Student: The target is bacterial large ribosomal subunit protein uL24.

Its sequence is: MPKAKKKTIEPVRIRLKKNDMIEVISGKEKGKTGKILKVVREKNQVVVEKVNMIKRHTRPSPTTGQGGIVEKEAPLHISKVMLICPKCAEASPFRLTQTAEGKKARVCRHCKELIDG

The starting nanobody is: QVQLVESGGGLVQAGGSLRLSCAASGFMSHNYDMAWFRRAPGKEREFVAAISWVFGKTYYADSVKGRFTISRDHAKNTVSLQMNSLRPEDTAVYYCAAGRPNYRLYGKEEGYDYWGQGTRVTVSA

The predicted pose of the binder on its target:
């Protein structure tokens, strides 16, 4: 009989959304701010405008012409970022609540205002 | 270390205009608020204007509303104060200040951890 039970790892629920403003709170990009361009849910990552820039070389080809150096944002793990509340401008944790319409909304833990409304 | 350097002070006649600038250096964080305070001779330092760095929201003391405009330049990491319709009572040393956003302390000296050395503005009658 199998004795080992495989540990089930549930996906981390990502509550950050495209267009949220975030602050980087750890790592080499600490202190930078930017807008979330994309959420990569399967890796618990976000792509943040003008944060974590990398350089990529594009080679000359009929479609790219001469090629060159292109800068783009590399993903960051969500543990390195924190939402900046649009109501109070503080980088703040938030909680979920349910609106009168029954939909989930985010509430800033510092100023207690709805982030999504 | 964080440094704030004011510039643009000077002597101007009443009714005139002047533009102050504050350059920030040494900041690694872009999520902070910037403000201007002023101290007139014989008086306590008072709030003039503030701007949220990330969202650009502005606040003004009642005494300067409609005459002063605060603005920010992300590329130069500077904050400016455009002062129009100046009056002799605007004569003061103007200080740039910066601090982490805190909605309970907005516009209060306690909410700002970094201060410049000030630039003098004199408005003659």
């Amino acid at each position: 009989m199998p004795k080992a039970k495989k540990k089930t790892i549930e996906p981390v629920r990502i509550r950050l959304k495209k267009n949220d403003m975030i602050e980087v709170i750890s790592g080499k990009e600490k202190g930078k701010t930017g807008k979330i361009l994309k959420v990569v849910r399967e890796k618990n990552q976000v792509v943040v405008e003008k944060v974590n820039m990398i350089k990529r070389h594009t080679r000359p080809s009929p479609t790219t012409g001469q090629g060159g150096i292109v800068e783009k944002e590399a993903p960051l793990h969500i543990s390195k970022v924190m939402l900046i509340c649009p109501k109070c401008a503080e980088a703040s944790p938030f909680r979920l609540t349910q609106t009168a319409e029954g939909k989930k909304a985010r509430v800033c833990r510092h100023c207690k205002e709805l982030i999504d409304g | 270390q964080v440094q704030l350097v004011e510039s643009g002070g000077g002597l101007v006649q009443a009714g005139g205009s002047l533009r102050l600038s504050c350059a920030a250096s040494g900041f690694m964080s872009h999520n902070y608020d910037m403000a201007w305070f002023r101290r007139a001779p014989g008086k306590e330092r008072e709030f003039v204007a503030a701007i949220s760095w990330v969202f650009g929201k502005t606040y003004y003391a009642d005494s300067v509303k409609g005459r002063f405009t605060i603005s920010r330049d992300h590329a130069k990491n500077t904050v400016s104060l455009q002062m129009n319709s100046l009056r002799p009572e605007d004569t003061a040393v103007y200080y740039c200040a910066a601090g982490r956003p805190n909605y309970r302390l907005y516009g209060k000296e306690e909410g700002y951890d970094y201060w410049g050395q000030g630039t003098r503005v004199t408005v003659s009658a």

Tutor: All structures and binding changes here are computed predictions, unconfirmed by measurement.

Student: What does M28T+N102R do to the binder in the first round?

Tutor: It brings a predicted loss, so the starting design stays the parent, our best so far. Binder M28 in CDR1 only grazes target K30 and G31, and N102 in CDR3 grazes target E90. The variant has no reliable modelled placement, and such faint contacts do not explain the loss.

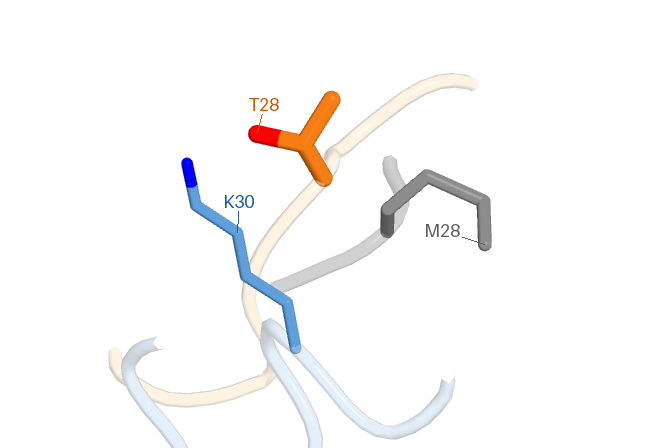
M28T near target K30, with the old side chain gray, the new one orange and target residues blue. Throughout, dashed lines are the polar contacts of just the one model drawn; the description keeps to bonds found in a majority of the models.

Student: What about S29W?

Tutor: That is a large predicted loss. The binder's small CDR1 serine rests against target G31. Tryptophan adds bulk and removes a hydroxyl, but without a trustworthy model of the variant, the cause is unclear.

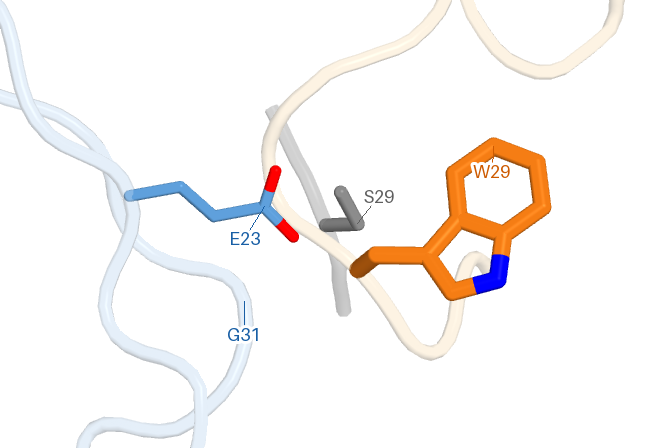
S29W overlaid on the parent's pose, beside target E23 and G31.

Student: And F55D+Y103I?

Tutor: The pair is predicted to destabilize the complex greatly. Binder F55 in CDR2 lies against target M21, I84, C85, P86 and A89, a largely nonpolar patch that probably suits a charged aspartate poorly. Binder Y103 in CDR3 contacts target C88, H110 and C111 and hydrogen-bonds to the H110 backbone, which an isoleucine side chain cannot do. Either substitution could be responsible.

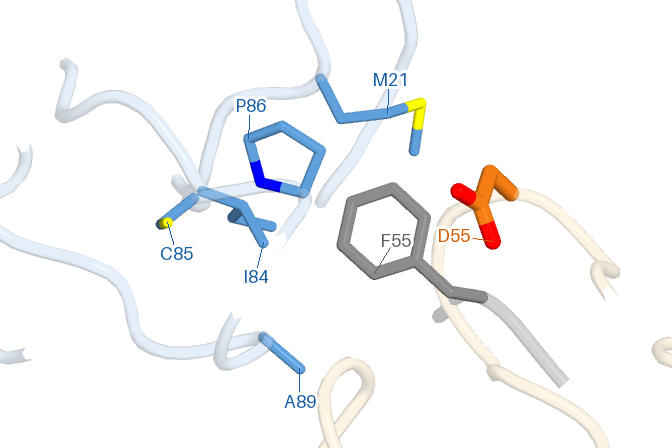
F55D with target M21, I84, C85, P86 and A89.

Student: How does N31M+Y103H fare?

Tutor: It is a much poorer predicted binder. In the parent, CDR1 residue N31 sits against target I84. Methionine replaces its polar amide with a longer, greasy chain, while histidine at 103 has less reach than tyrosine. Their effects cannot be separated.

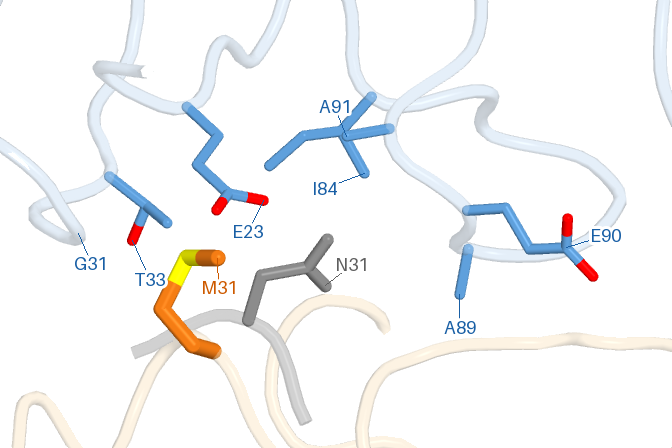
N31M overlaid on the parent's pose, with target residues including I84 and A89.

Student: What comes of H30S+N102R?

Tutor: A predicted loss. Binder H30 leans on target T33 and shares a backbone-to-backbone hydrogen bond with target G31. Serine could keep that bond but offers less packing surface. N102R appears in both this loss and the first, though never alone, so its role stays uncertain.

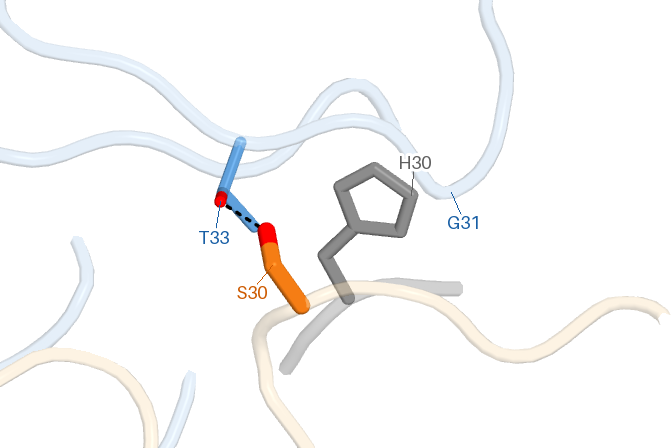
H30S beside target G31 and T33.

Student: What happens with R100H?

Tutor: It is predicted to destabilize the complex. Binder R100 in CDR3 forms a salt bridge with target E23. Histidine is shorter and mostly uncharged at neutral pH, so it probably cannot maintain that pairing.

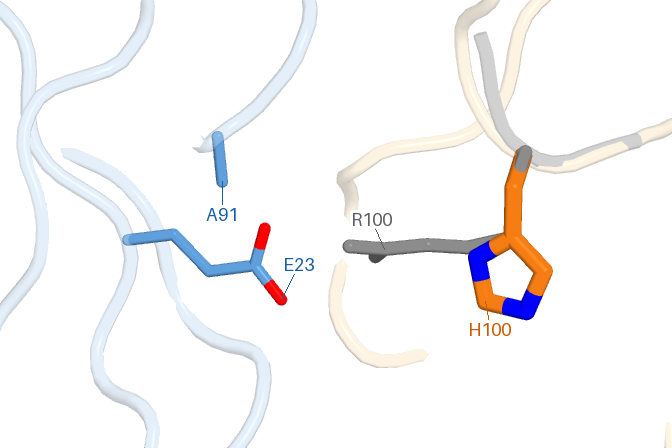
R100H overlaid on the parent's pose, near target E23 and A91.

Student: How about S29Y?

Tutor: The predicted loss is large. Like tryptophan, tyrosine puts a big ring where serine meets target G31, and no dependable binding arrangement emerges. Retaining a hydroxyl is apparently not enough in this parent.

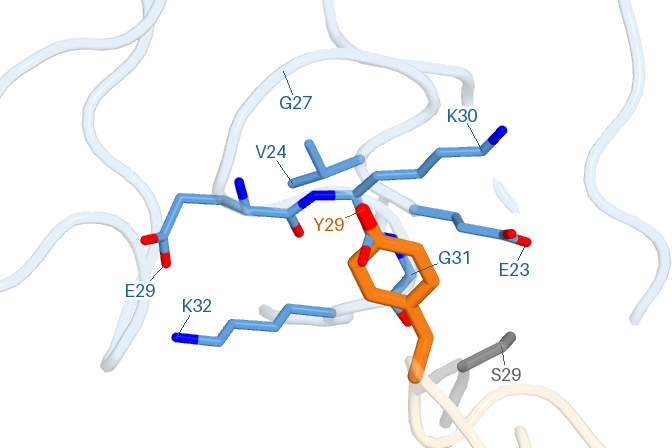
S29Y overlaid on the parent's pose, with target residues including E23, K30 and G31.

Student: And S29M+N31W?

Tutor: That makes a far poorer predicted binder. Small polar binder residues facing target G31 and I84 both become larger and hydrophobic. This may disturb how CDR1 sits, but neither substitution can be singled out.

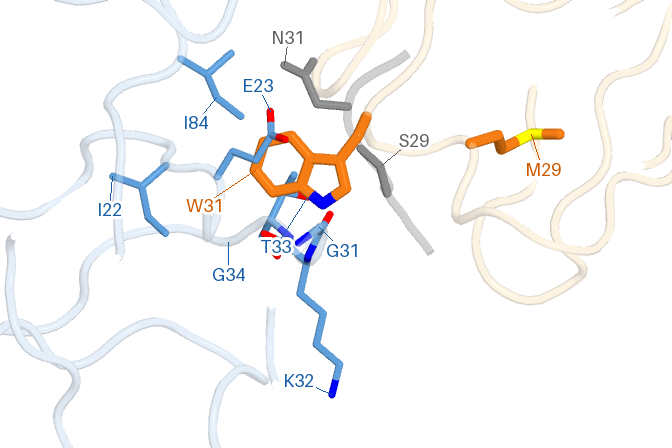
S29M+N31W overlaid on the parent's pose, with target residues including G31, T33 and I84.

Student: What does F55Y do?

Tutor: It gives a predicted gain and becomes the parent. The ring keeps its contacts with target M21, I84, C85, P86 and A89, and adds a hydrogen bond to the I84 backbone. The new hydroxyl probably helps by finding a polar partner without sacrificing nonpolar packing.

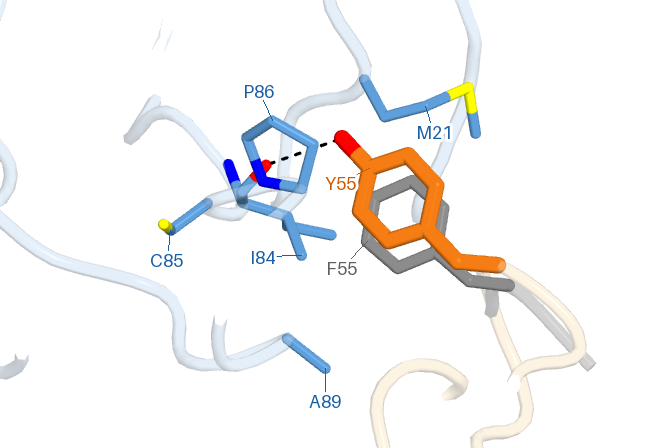
F55Y against target M21, I84, C85, P86 and A89.

Student: From that parent, what about S29W+Y103L?

Tutor: It is predicted to destabilize the complex strongly. Binder S29 now hydrogen-bonds to target E23, while binder Y103 nestles against target C88 and C111 and bonds through its own backbone to target E90. Losing the serine hydroxyl, the flat tyrosine ring, or both could account for the result.

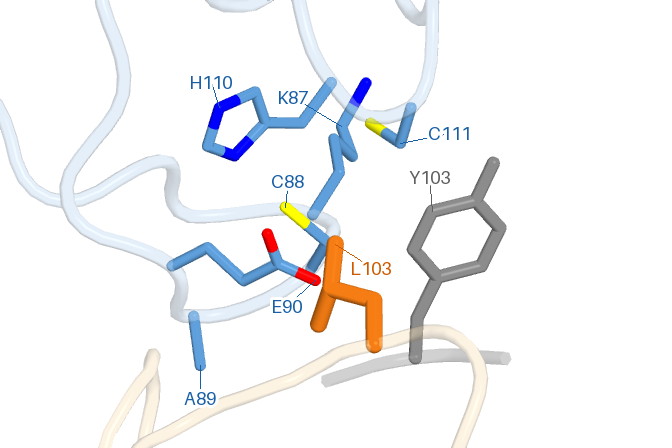
Y103L overlaid on the parent's pose, with target residues including C88, E90 and C111.

Student: And S52M+Y106V?

Tutor: A large predicted loss follows. Binder S52 in CDR2 only brushes target A89, as Y106 in CDR3 does target C88. These marginal contacts do not explain so big a drop.

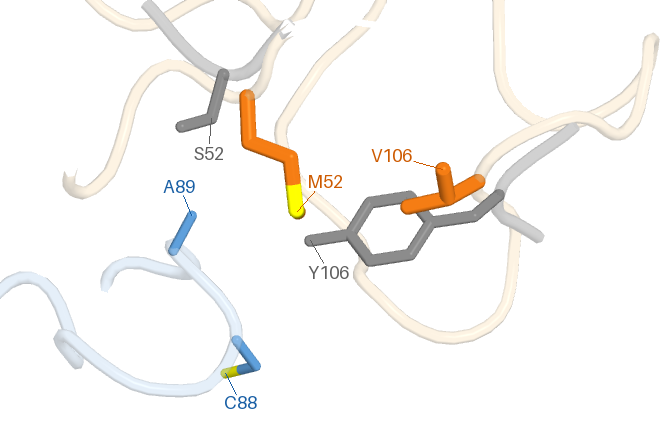
S52M+Y106V overlaid on the parent's pose, near target C88 and A89.

Student: What does S29W do alone, with Y55 present?

Tutor: It is again a much poorer predicted binder. Giving up serine's hydrogen bond to target E23 might contribute, but the substitution also lost in the starting design, whose model lacks that bond.

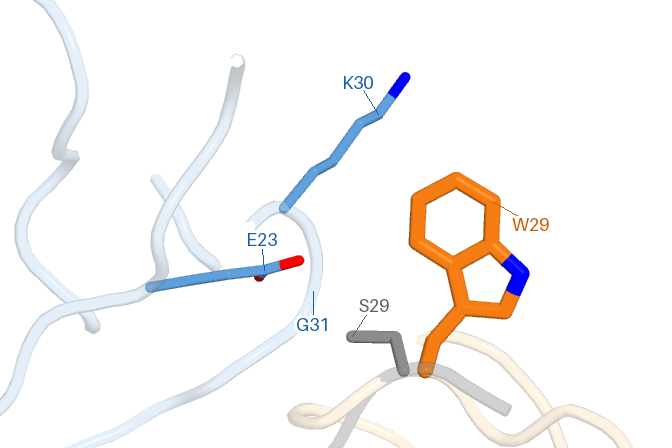
S29W overlaid on the parent's pose, beside target E23, K30 and G31.

Student: How does S52N+Y55F compare?

Tutor: It is a better predicted binder and takes over as parent. Binder N52 packs against target A89, which serine hardly reached. F55 keeps the ring contacts but gives up the bond to the target's I84 backbone. This design differs from the start only by S52N, so asparagine earns the credit, plausibly through closer packing.

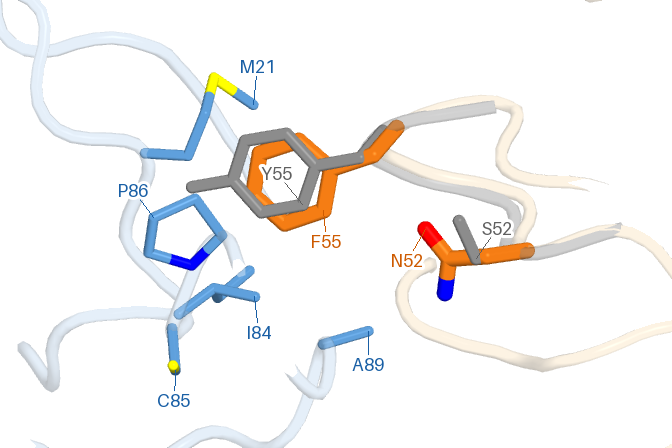
S52N+Y55F with target M21, I84, C85, P86 and A89.

Student: What is the effect of P101K?

Tutor: A large predicted loss. Binder P101 in CDR3 fits against target A89 and E90. Proline restricts the backbone and may hold this loop in shape. A flexible lysine would not, and the nearby glutamate apparently offers no adequate compensation.

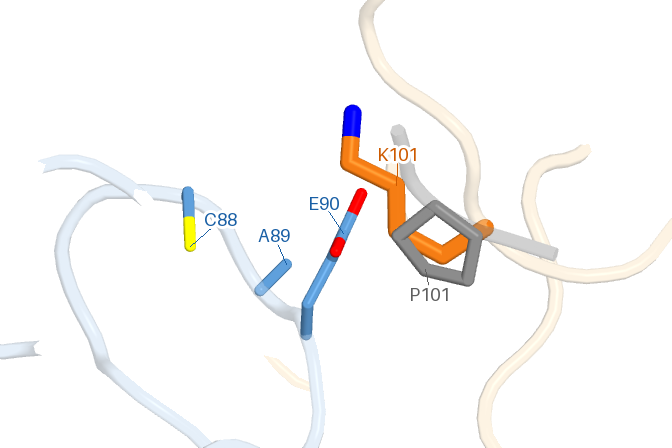
P101K near target C88, A89 and E90.

Student: And K57W+P101M?

Tutor: Together they are predicted to destabilize the complex severely. Binder K57 in CDR2 has only glancing contact with target K87. Another loss on replacing P101 fits a need for proline beside target A89 and E90, although K57W may share the blame.

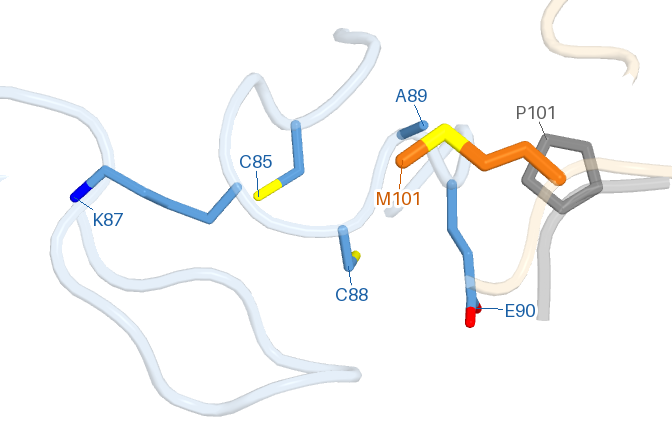
P101M overlaid on the parent's pose, with target residues including A89 and E90.

Student: What about S29W+F55Y?

Tutor: This pair is predicted to stabilize the complex, and both substitutions are carried forward. Binder W29 rests on target G31 in place of serine's bond to target E23, and Y55 regains the hydrogen bond to the target's I84 backbone.

The earlier variant with just W29 and Y55 lost heavily, and it differs from this one only in having S52. Tolerance of tryptophan therefore seems to depend on N52, for reasons the contacts do not reveal. Whether W29 itself helps is unresolved.

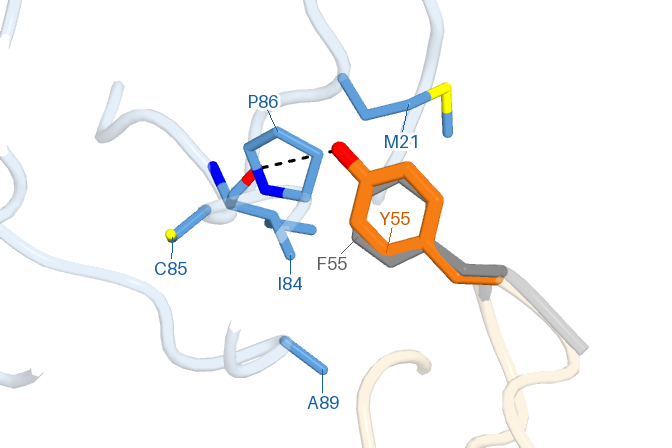
F55Y beside target M21, I84, C85, P86 and A89.

Student: How does N52D+Y55E fare?

Tutor: It yields a large predicted loss, and the parent stands. Binder N52 meets target A89, and Y55 covers the patch around target I84. Carboxylates there would probably be costly to strip of water and might repel each other, and the aromatic ring is gone too.

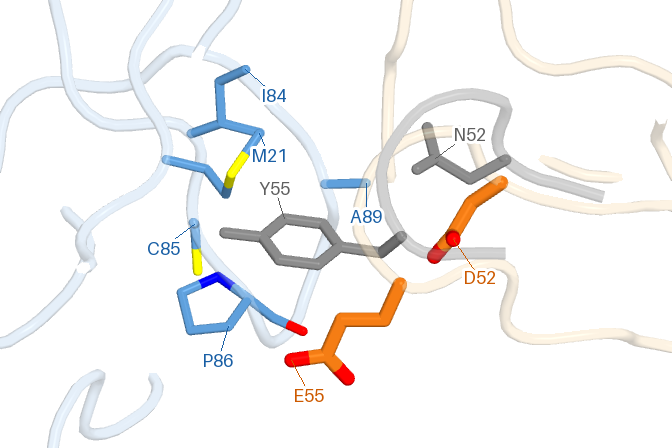
N52D+Y55E overlaid on the parent's pose, with target M21, I84, C85, P86 and A89.

Student: Which design is best overall?

Tutor: The one carrying S29W+S52N+F55Y, a far better predicted binder than the start, with an interface modelled at moderate confidence.

Its sequence is: QVQLVESGGGLVQAGGSLRLSCAASGFMWHNYDMAWFRRAPGKEREFVAAINWVYGKTYYADSVKGRFTISRDHAKNTVSLQMNSLRPEDTAVYYCAAGRPNYRLYGKEEGYDYWGQGTRVTVSA

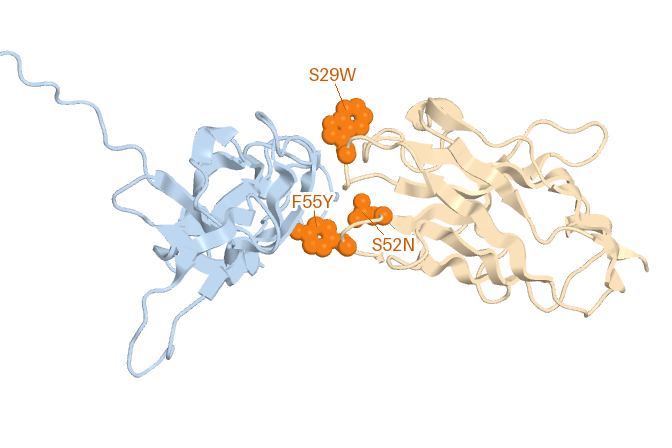
The whole final complex, with the target pale blue, the binder pale orange and side chains that differ from the start as orange spheres.

Student: What does this target want from a binder?

Tutor: In CDR2, the predictions favor an aromatic ring at 55 over the target's nonpolar M21 and I84 patch, ideally tyrosine for its bond to the target backbone. Binder V54 packs alongside, and asparagine at 52 reaches target A89.

In CDR3, they favor arginine at 100 to pair with target E23, proline at 101 against target A89 and E90, and tyrosine at 103 by target C88, H110 and C111, though 103 is never changed alone. In CDR1, H30 bonds backbone to backbone with target G31, while N31 touches target I84 and bonds to the target's A89 backbone.

The predictions argue against acidic side chains at the nonpolar patch, replacing the binder's R100 or P101, and adding bulk to CDR1, except that tryptophan at 29 is accepted when N52 and Y55 accompany it.